The target is a GIY-YIG nuclease family protein from Acinetobacter.

Target sequence: MKIKGCKRQSFLDQAVQNGGQPIFYLIKCWDKEETFYKLGITVNNILTRYGTVKAMPYEWEILLELPDTAEAVYDLEVKFKTEMQDYHYKPKISFNGSTTECYTELSEALQKLIQ

Starting antibody Fv, each chain numbered sequentially: VH: QVQLQQSGPELVKPGASVKMSCKASGYIKITPRMGWVKQRTGQGLEWIGEISLYNGKAYYNEKFKDKATLTADKSSNTAYMQLSSLTSEDSAVYFCARESLLTHGSFAYWGQGTTVTVSS VL: DIELTQSPASLSASVGETVTITCRASGNINNNLAWYQQKQGKSPQLLVYKASRLVDGVPSRFSGSGSGTQYSLKINSLQPEDFGSYYCQHRNHGPRLTFGGGTKLEIK

Predicted starting complex, target first:
């Protein structure tokens, strides 16, 4: 039986152990053939996470960075992933998060948050 | 409430250069690309290029790569376009425009236009 | 590069008529198409995005349709304030953006 909240507690523990600033982020990614959005959470700098071609094979630009508590950013990510599940997209080139965290469109609530 | 305010009209001589500005107000510091569009009197719209106010990276329509230079000042939310080696073909209204994610990469916000007149 | 061909280039119609403007893309653009209205001496205004989605505040007599390579803007019950020029627009992958050649709509 799965214990509900294991991923949540793992992120919260990482944030305490790491000591960094939790961030909810949204980026737009593209190459010559496809365009998509990726959202996620991290306690690291986004440039560190995506600063090499190996880590991010697509061109990308930041649309949103929201620093907050680890609990707040985790819950925000879950909220938007649920709202956008029908827009899920698997890019042709794999990278960390490419299977589950990419989307073709953004929810109306997320778009309003960016404004 | 996003507003794009462009610099005033320019009357210039052939062979000269002109630099115009587009200042964005009423939105958050991290912004998407600012686009530039040319329209000659009685003619259609032509995309010149776009610049990211986040990192200053510019993208050009091939037709305009030797004519236009795009720059940005992130601290003042201002984008600039310089047109070089002006000819009568460069007499036009030049718009800046901002894309919106609500409209899937379409220009939801437009400046009022800057009229450039190249006099003989 | 995707090319957009608008037709007709110009059109005259009377108040109350229904008009249709078309935009043909040189390849499949997956409904990533917008329509703009430009009144004389003014900046363009976005009417429709994603082929069929109407911008808030645009009168419901405007509608966009199409798929693949063929797209249309329809104006039902034409009003005097609808005259002006209309442009379709596509943005492909990355920053590249293309406008159609435009359609000038004149009210008789």
């Amino acid at each position: 039986m799965k214990i509900k909240g294991c991923k949540r507690q793992s992120f919260l523990d990482q944030a305490v152990q790491n000591g960094g600033q939790p961030i909810f982020y949204l980026i737009k990614c593209w190459d010559k053939e496809e365009t998509f959005y990726k959202l996620g959470i991290t306690v690291n700098n986004i440039l560190t996470r995506y600063g090499t071609v190996k880590a991010m094979p697509y061109e990308w630009e930041i649309l949103l960075e929201l620093p907050d508590t680890a609990e707040a950013v985790y819950d925000l990510e879950v909220k938007f992933k649920t709202e956008m599940q029908d827009y899920h997209y698997k890019p042709k080139i794999s990278f960390n998060g490419s299977t589950t965290e990419c989307y073709t469109e953004l929810s109306e609530a997320l778009q309003k948050l960016i404004q | 409430q996003v507003q794009l305010q462009q610099s005033g009209p320019e009357l210039v001589k052939p062979g000269a250069s002109v630099k115009m500005s587009c200042k964005a107000s009423g939105y958050i510091k991290i912004t998407p690309r600012m686009g530039w569009v040319k329209q000659r009197t009685g003619q259609g719209l032509e995309w010149i290029g776009e610049i990211s106010l986040y990192n200053g990276k510019a993208y050009y329509n091939e037709k305009f790569k030797d004519k236009a230079t795009l720059t940005a000042d992130k601290s003042s939310n201002t984008a600039y376009m310089q047109l070089s080696s002006l000819t009568s073909e460069d007499s036009a209204v030049y718009f800046c425009a901002r894309e919106s994610l609500l409209t899937h990469g379409s220009f939801a916000y437009w400046g009022q236009g800057t009229t450039v007149t190249v006099s003989s | 590069d995707i090319e957009l061909t608008q037709s007709p280039a110009s059109l005259s119609a009377s108040v109350g008529e229904t008009v249709t403007i078309t935009c043909r893309a040189s390849g499949n653009i997956n409904n990533n198409l917008a329509w703009y209205q430009q009144k004389q001496g003014k900046s363009p205004q976005l009417l429709v995005y994603k082929a069929s989605r109407l911008v808030d505040g645009v009168p419901s007599r405007f509608s966009g349709s199409g798929s693949g390579t063929q797209y249309s803007l329809k104006i039902n019950s034409l009003q005097p304030e609808d005259f002006g020029s209309y442009y379709c627009q596509h943005r492909n992958h990355g920053p590249r953006l293309t406008f159609g050649g435009g359609t000038k709509l004149e009210i008789k």

All structures here are computed, and every statement about binding rests on a predicted score for the interface rather than a measurement.

The first mutant combines VH Y59L with VH L102I and is predicted to bind far worse than the starting design. Y59, in CDR-H2, originally lies against target W30, and L102, in CDR-H3, against target Q111. The mutant has no reliable pose, so its contacts are unknown, but leucine may be a poor substitute for an aromatic ring beside tryptophan.

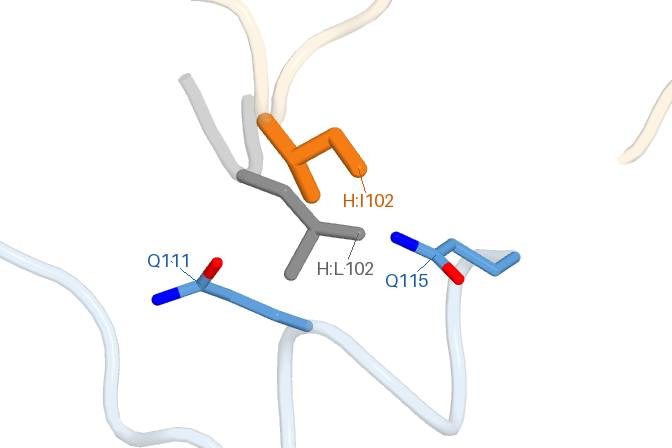
VH L102I near target Q111 and Q115, with the old side chain gray, the new one orange and the target's residues blue. The close-ups each come from a single predicted structure, whose polar contacts are dashed; only those that persist from model to model count as bonds in the text.

Pairing VH R33I with VH Y59W is predicted to diminish binding sharply. R33, in CDR-H1, sits near the like charge of target K28 but forms a salt bridge with target E61, which isoleucine cannot do. Tryptophan keeps position 59 aromatic while adding bulk. With no dependable model of the complex, either change could be responsible.

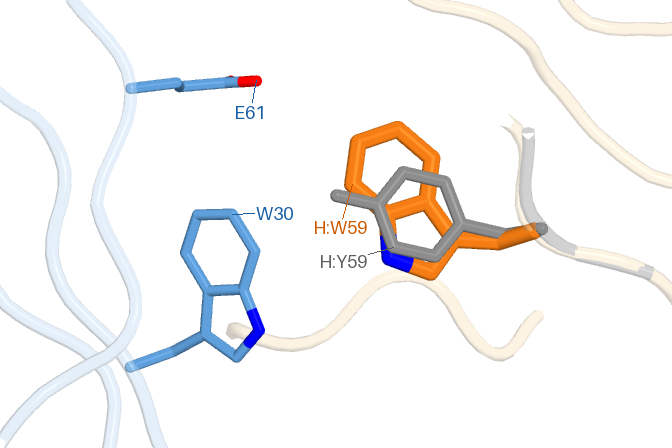
VH Y59W, overlaid on the earlier pose, with target W30 and E61.

VH E99L with VH L102W is predicted to be strongly deleterious. In CDR-H3, E99 pairs with target K28, despite lying near the acidic target E61. Leucine gives up that salt bridge, and tryptophan may crowd the helix bearing target Q111, though the pose is too uncertain to tell.

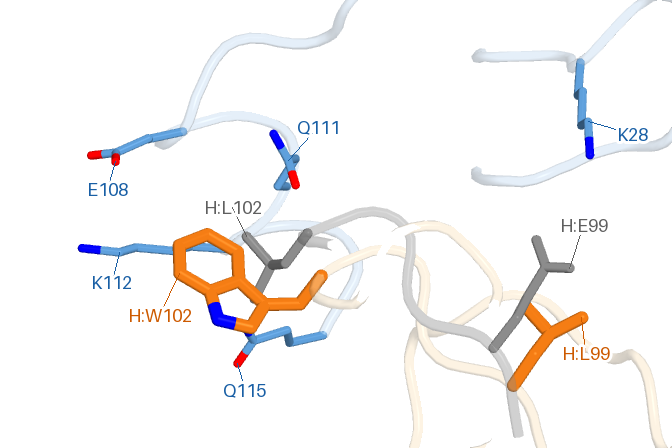
VH L102W and E99L with target K28, E108, Q111, K112 and Q115.

The mutant carrying VH Y54L and VH Y59R is far inferior by the score. These CDR-H2 tyrosines rest on target I62 and W30, respectively. No credible pose emerges without them, which suggests that at least one of the rings matters.

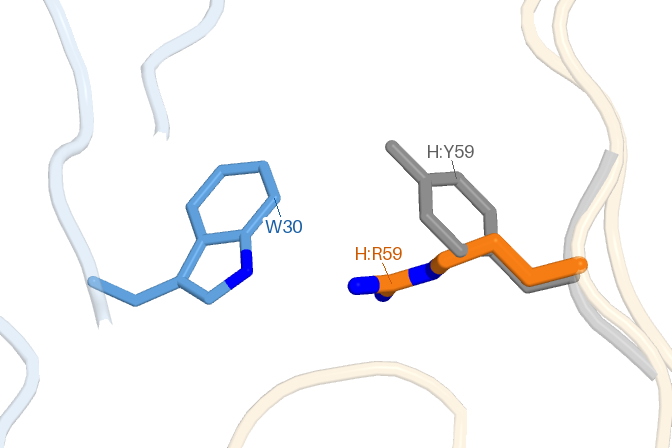
VH Y59R, overlaid on the earlier pose, beside target W30.

Together, VH E99D and VL H93Y are predicted to bind much worse. H93, in CDR-L3, nestles against the target's K32–E34 loop and hydrogen-bonds to T35 and to the backbone of E33 and T35. A larger tyrosine may not reproduce that geometry, and the shorter aspartate may reach target K28 less easily. The mutant cannot be placed reliably enough to check either idea.

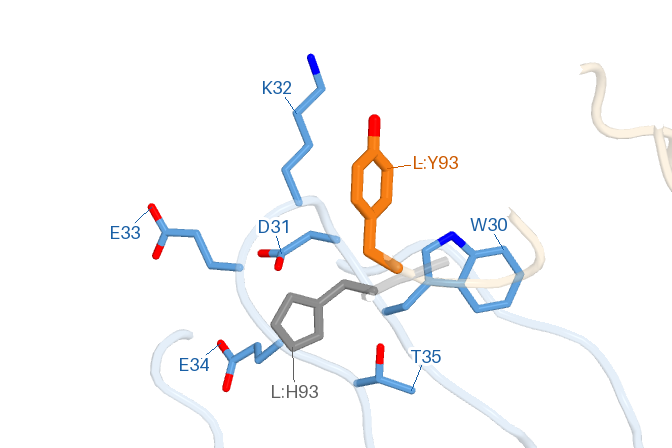
VL H93Y with target W30 and D31 through T35.

VH I30Y with VH G105D is predicted to boost binding. In CDR-H1, I30 only grazes target L63, whereas tyrosine packs against it. In CDR-H3, glycine has no stable contact, whereas aspartate forms a salt bridge with target K28. VH E99 gives up its own bridge to K28 and its unfavorable proximity to target E61. VH H104 replaces VH L101 against target Y37, and VL R91 now lies near the like charge of K28.

Fuller hydrophobic packing and a better-placed acid are both plausible reasons, and their shares cannot be separated. This becomes the best design so far, and both mutations are carried forward.

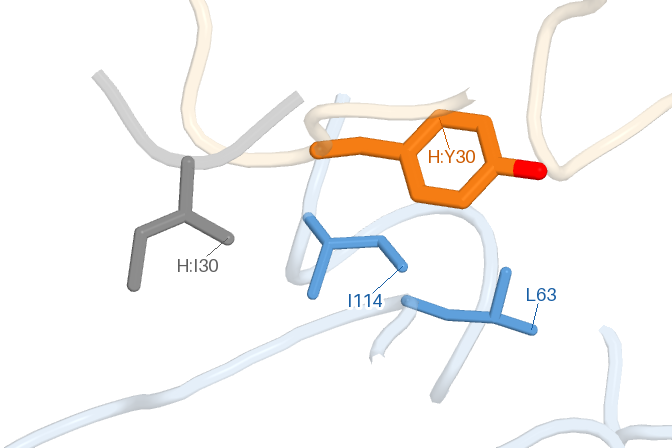
VH I30Y with target L63 and I114, the old binder overlaid on the new pose.

Adding VH K29R and VL R91G is predicted to diminish binding greatly. K29, in CDR-H1, only brushes target L63, L64, L113 and I114, and glycine would remove the repulsion between R91 and target K28. These contacts do not explain the result, and the mutant has no trustworthy pose.

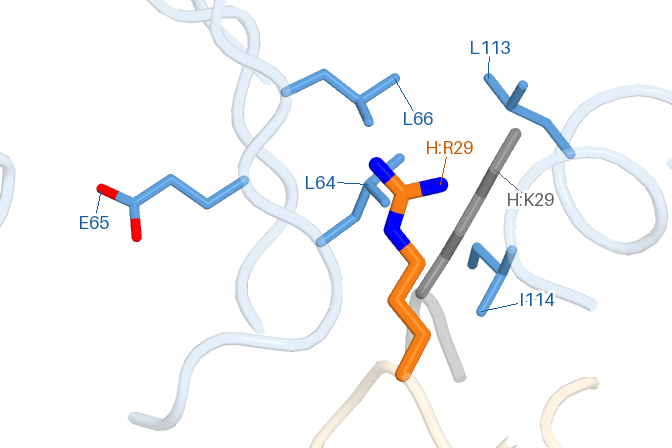
VH K29R with target L64, E65, L66, L113 and I114.

VH H104P with VL P95V is inferior by the score to the best design so far. Proline in CDR-H3 keeps only a glancing contact with target Y37, where histidine packs properly. Valine in CDR-L3 still lies on target W30, as P95 does, and VH Y30 gains contact with target Q115. The weaker packing on Y37 may be the cost, although moving prolines can also reshape loops.

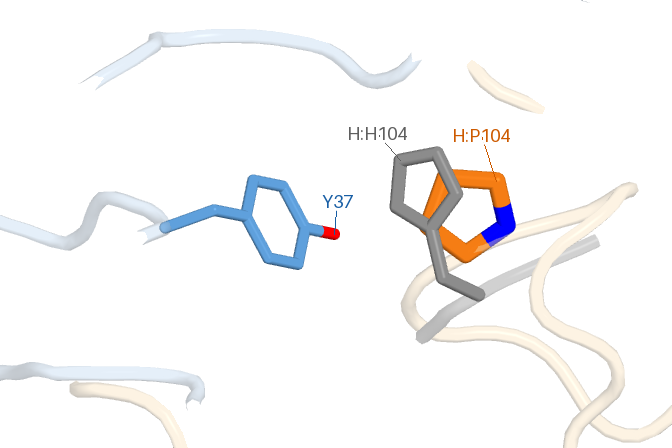
VH H104P beside target Y37.

A large loss of binding is predicted for VH Y54V with VL G94E. Y54 covers target I62 and E65, a span that valine is probably too short to match. G94, in CDR-L3, lightly touches target W30 and T35, and glutamate would bring bulk and charge close to an acidic target loop. No reliable pose is available to distinguish these effects.

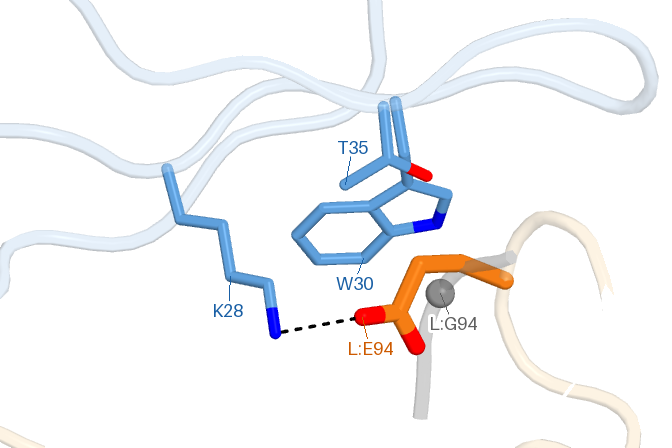
VL G94E with target K28, W30 and T35.

The combination of VH L101I and VH L102T is predicted to be beneficial. Isoleucine retains leucine's contacts with target L106, Q111 and I114 and also reaches L110. Threonine lies against target E108 instead of Q111, and VH H104 gains packing on target L106. The reshaped side chain at 101 may fit the hydrophobic patch more closely, while a small polar residue may suit its acidic edge. Both mutations are kept in the new best design so far.

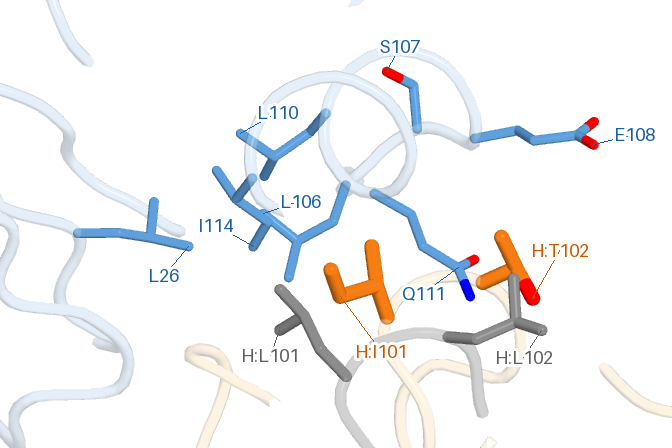
VH L101I and L102T with target L26, L106, S107, E108, L110, Q111 and I114.

With VH Y27W and VH R33D, the antibody is predicted to bind far worse. Y27, in CDR-H1, makes only marginal contact with target Q115, but R33 both packs against target E61 and pairs with its charge. Aspartate would turn that attraction into repulsion. This is the likelier cause, although the mutant's pose is unresolved.

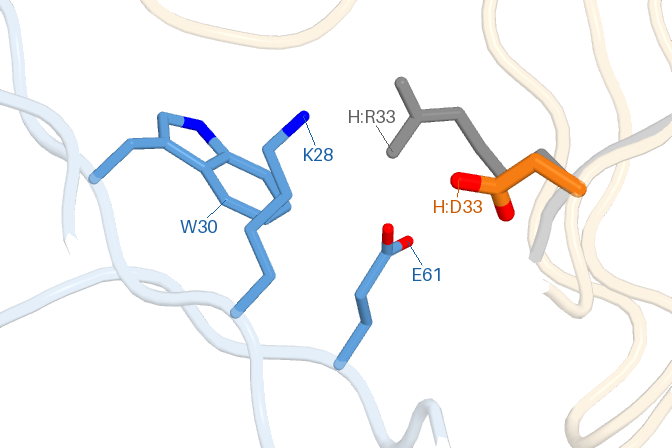
VH R33D, overlaid on the earlier pose, with target K28, W30 and E61.

VH K57T with VH Y59L is predicted to be highly deleterious. Threonine cannot sustain the salt bridge from K57, in CDR-H2, to target E59, and leucine again removes the ring beside target W30. The complex cannot be modelled with confidence, as with every mutant that replaces Y59, though each of those carries a second mutation.

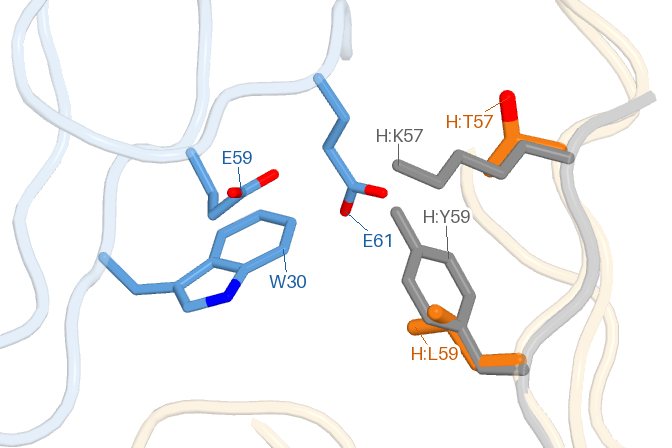
VH Y59L and K57T, overlaid on the earlier pose, with target W30, E59 and E61.

By the score, VH Y27Q with VL G94Y is markedly inferior. Both original residues touch the target only lightly, Y27 at Q115 and G94 at W30 and T35, and no convincing pose remains. Since the glutamate mutant at VL 94 also fares badly, this position may need glycine's small size or backbone freedom.

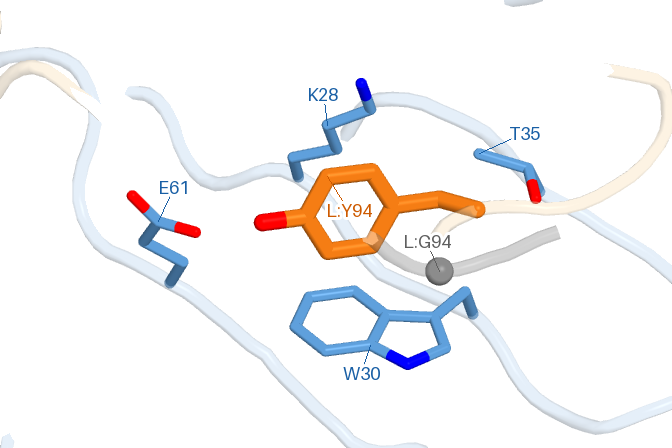
VL G94Y with target K28, W30, T35 and E61.

Introducing VH K29I and VH I101W is predicted to diminish binding severely. K29 now rests on target L66, and I101 fits among target L106, L110, Q111 and I114. Tryptophan may overfill that site, and isoleucine may lack lysine's reach, but the uncertain pose leaves both ideas open.

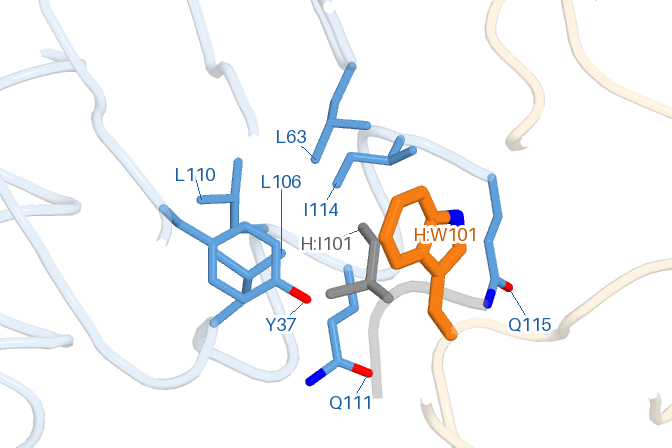
VH I101W with target Y37, L63, L106, L110, Q111, I114 and Q115.

The mutant with VH D105N and VL H93N is predicted to bind much worse. The salt bridge from 105 to target K28 becomes a hydrogen bond. N93 keeps the contact with target E34 and the hydrogen bond to T35, but loses packing on K32 and E33, and its backbone partner shifts from E33 to K32. VH H104 also leaves target L106, while VL R91 is no longer near K28. Hydrogen bonding alone seems not to replace the charge, the ring or both.

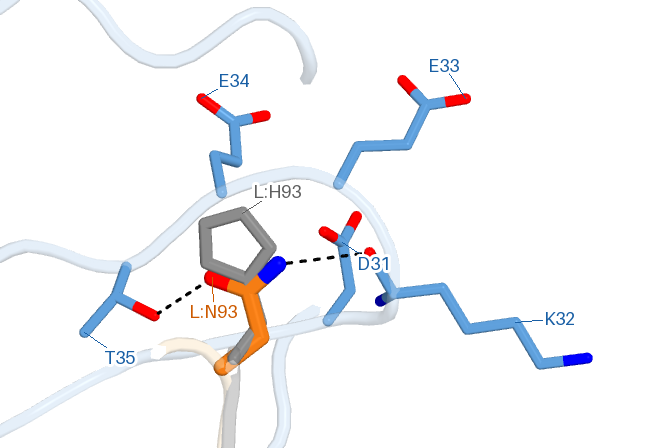
VL H93N with target D31, K32, E33, E34 and T35.

The best design overall carries VH I30Y, L101I, L102T and G105D. It is predicted to bind far better than the starting antibody, and its interface is modelled with moderate confidence.

Final sequence: VH: QVQLQQSGPELVKPGASVKMSCKASGYIKYTPRMGWVKQRTGQGLEWIGEISLYNGKAYYNEKFKDKATLTADKSSNTAYMQLSSLTSEDSAVYFCARESITTHDSFAYWGQGTTVTVSS VL: DIELTQSPASLSASVGETVTITCRASGNINNNLAWYQQKQGKSPQLLVYKASRLVDGVPSRFSGSGSGTQYSLKINSLQPEDFGSYYCQHRNHGPRLTFGGGTKLEIK

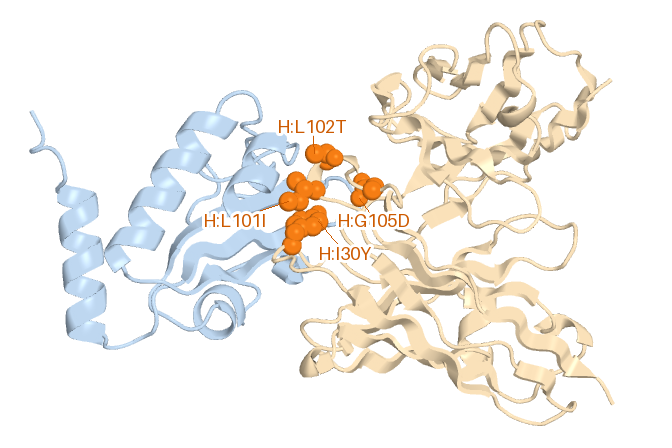
The final complex, with the target pale blue, the antibody pale orange and the side chains that differ from the start as orange spheres.

The predictions favor close hydrophobic packing on this target: a tyrosine at VH 30 over target L63 and I114, and a compact branched residue at VH 101 against target L106, L110 and I114. Beside these, they favor a small polar residue at VH 102 and histidine at VH 104. They also favor complementary charges, with VH D105 facing target K28, and VH R33 and K57 facing target E61 and E59. VL R53 pairs with target E105 but is untested.

The preferred designs retain VH Y54 on target I62 and E65, VH Y59 on target W30, and VL H93 against the target's K32–T35 segment. The changes to avoid appear to be removing these rings, neutralizing or reversing the paired charges, placing tryptophan at VH 101 or 102, and enlarging VL G94. Because every mutation is tested with a partner, each of these preferences remains an inference.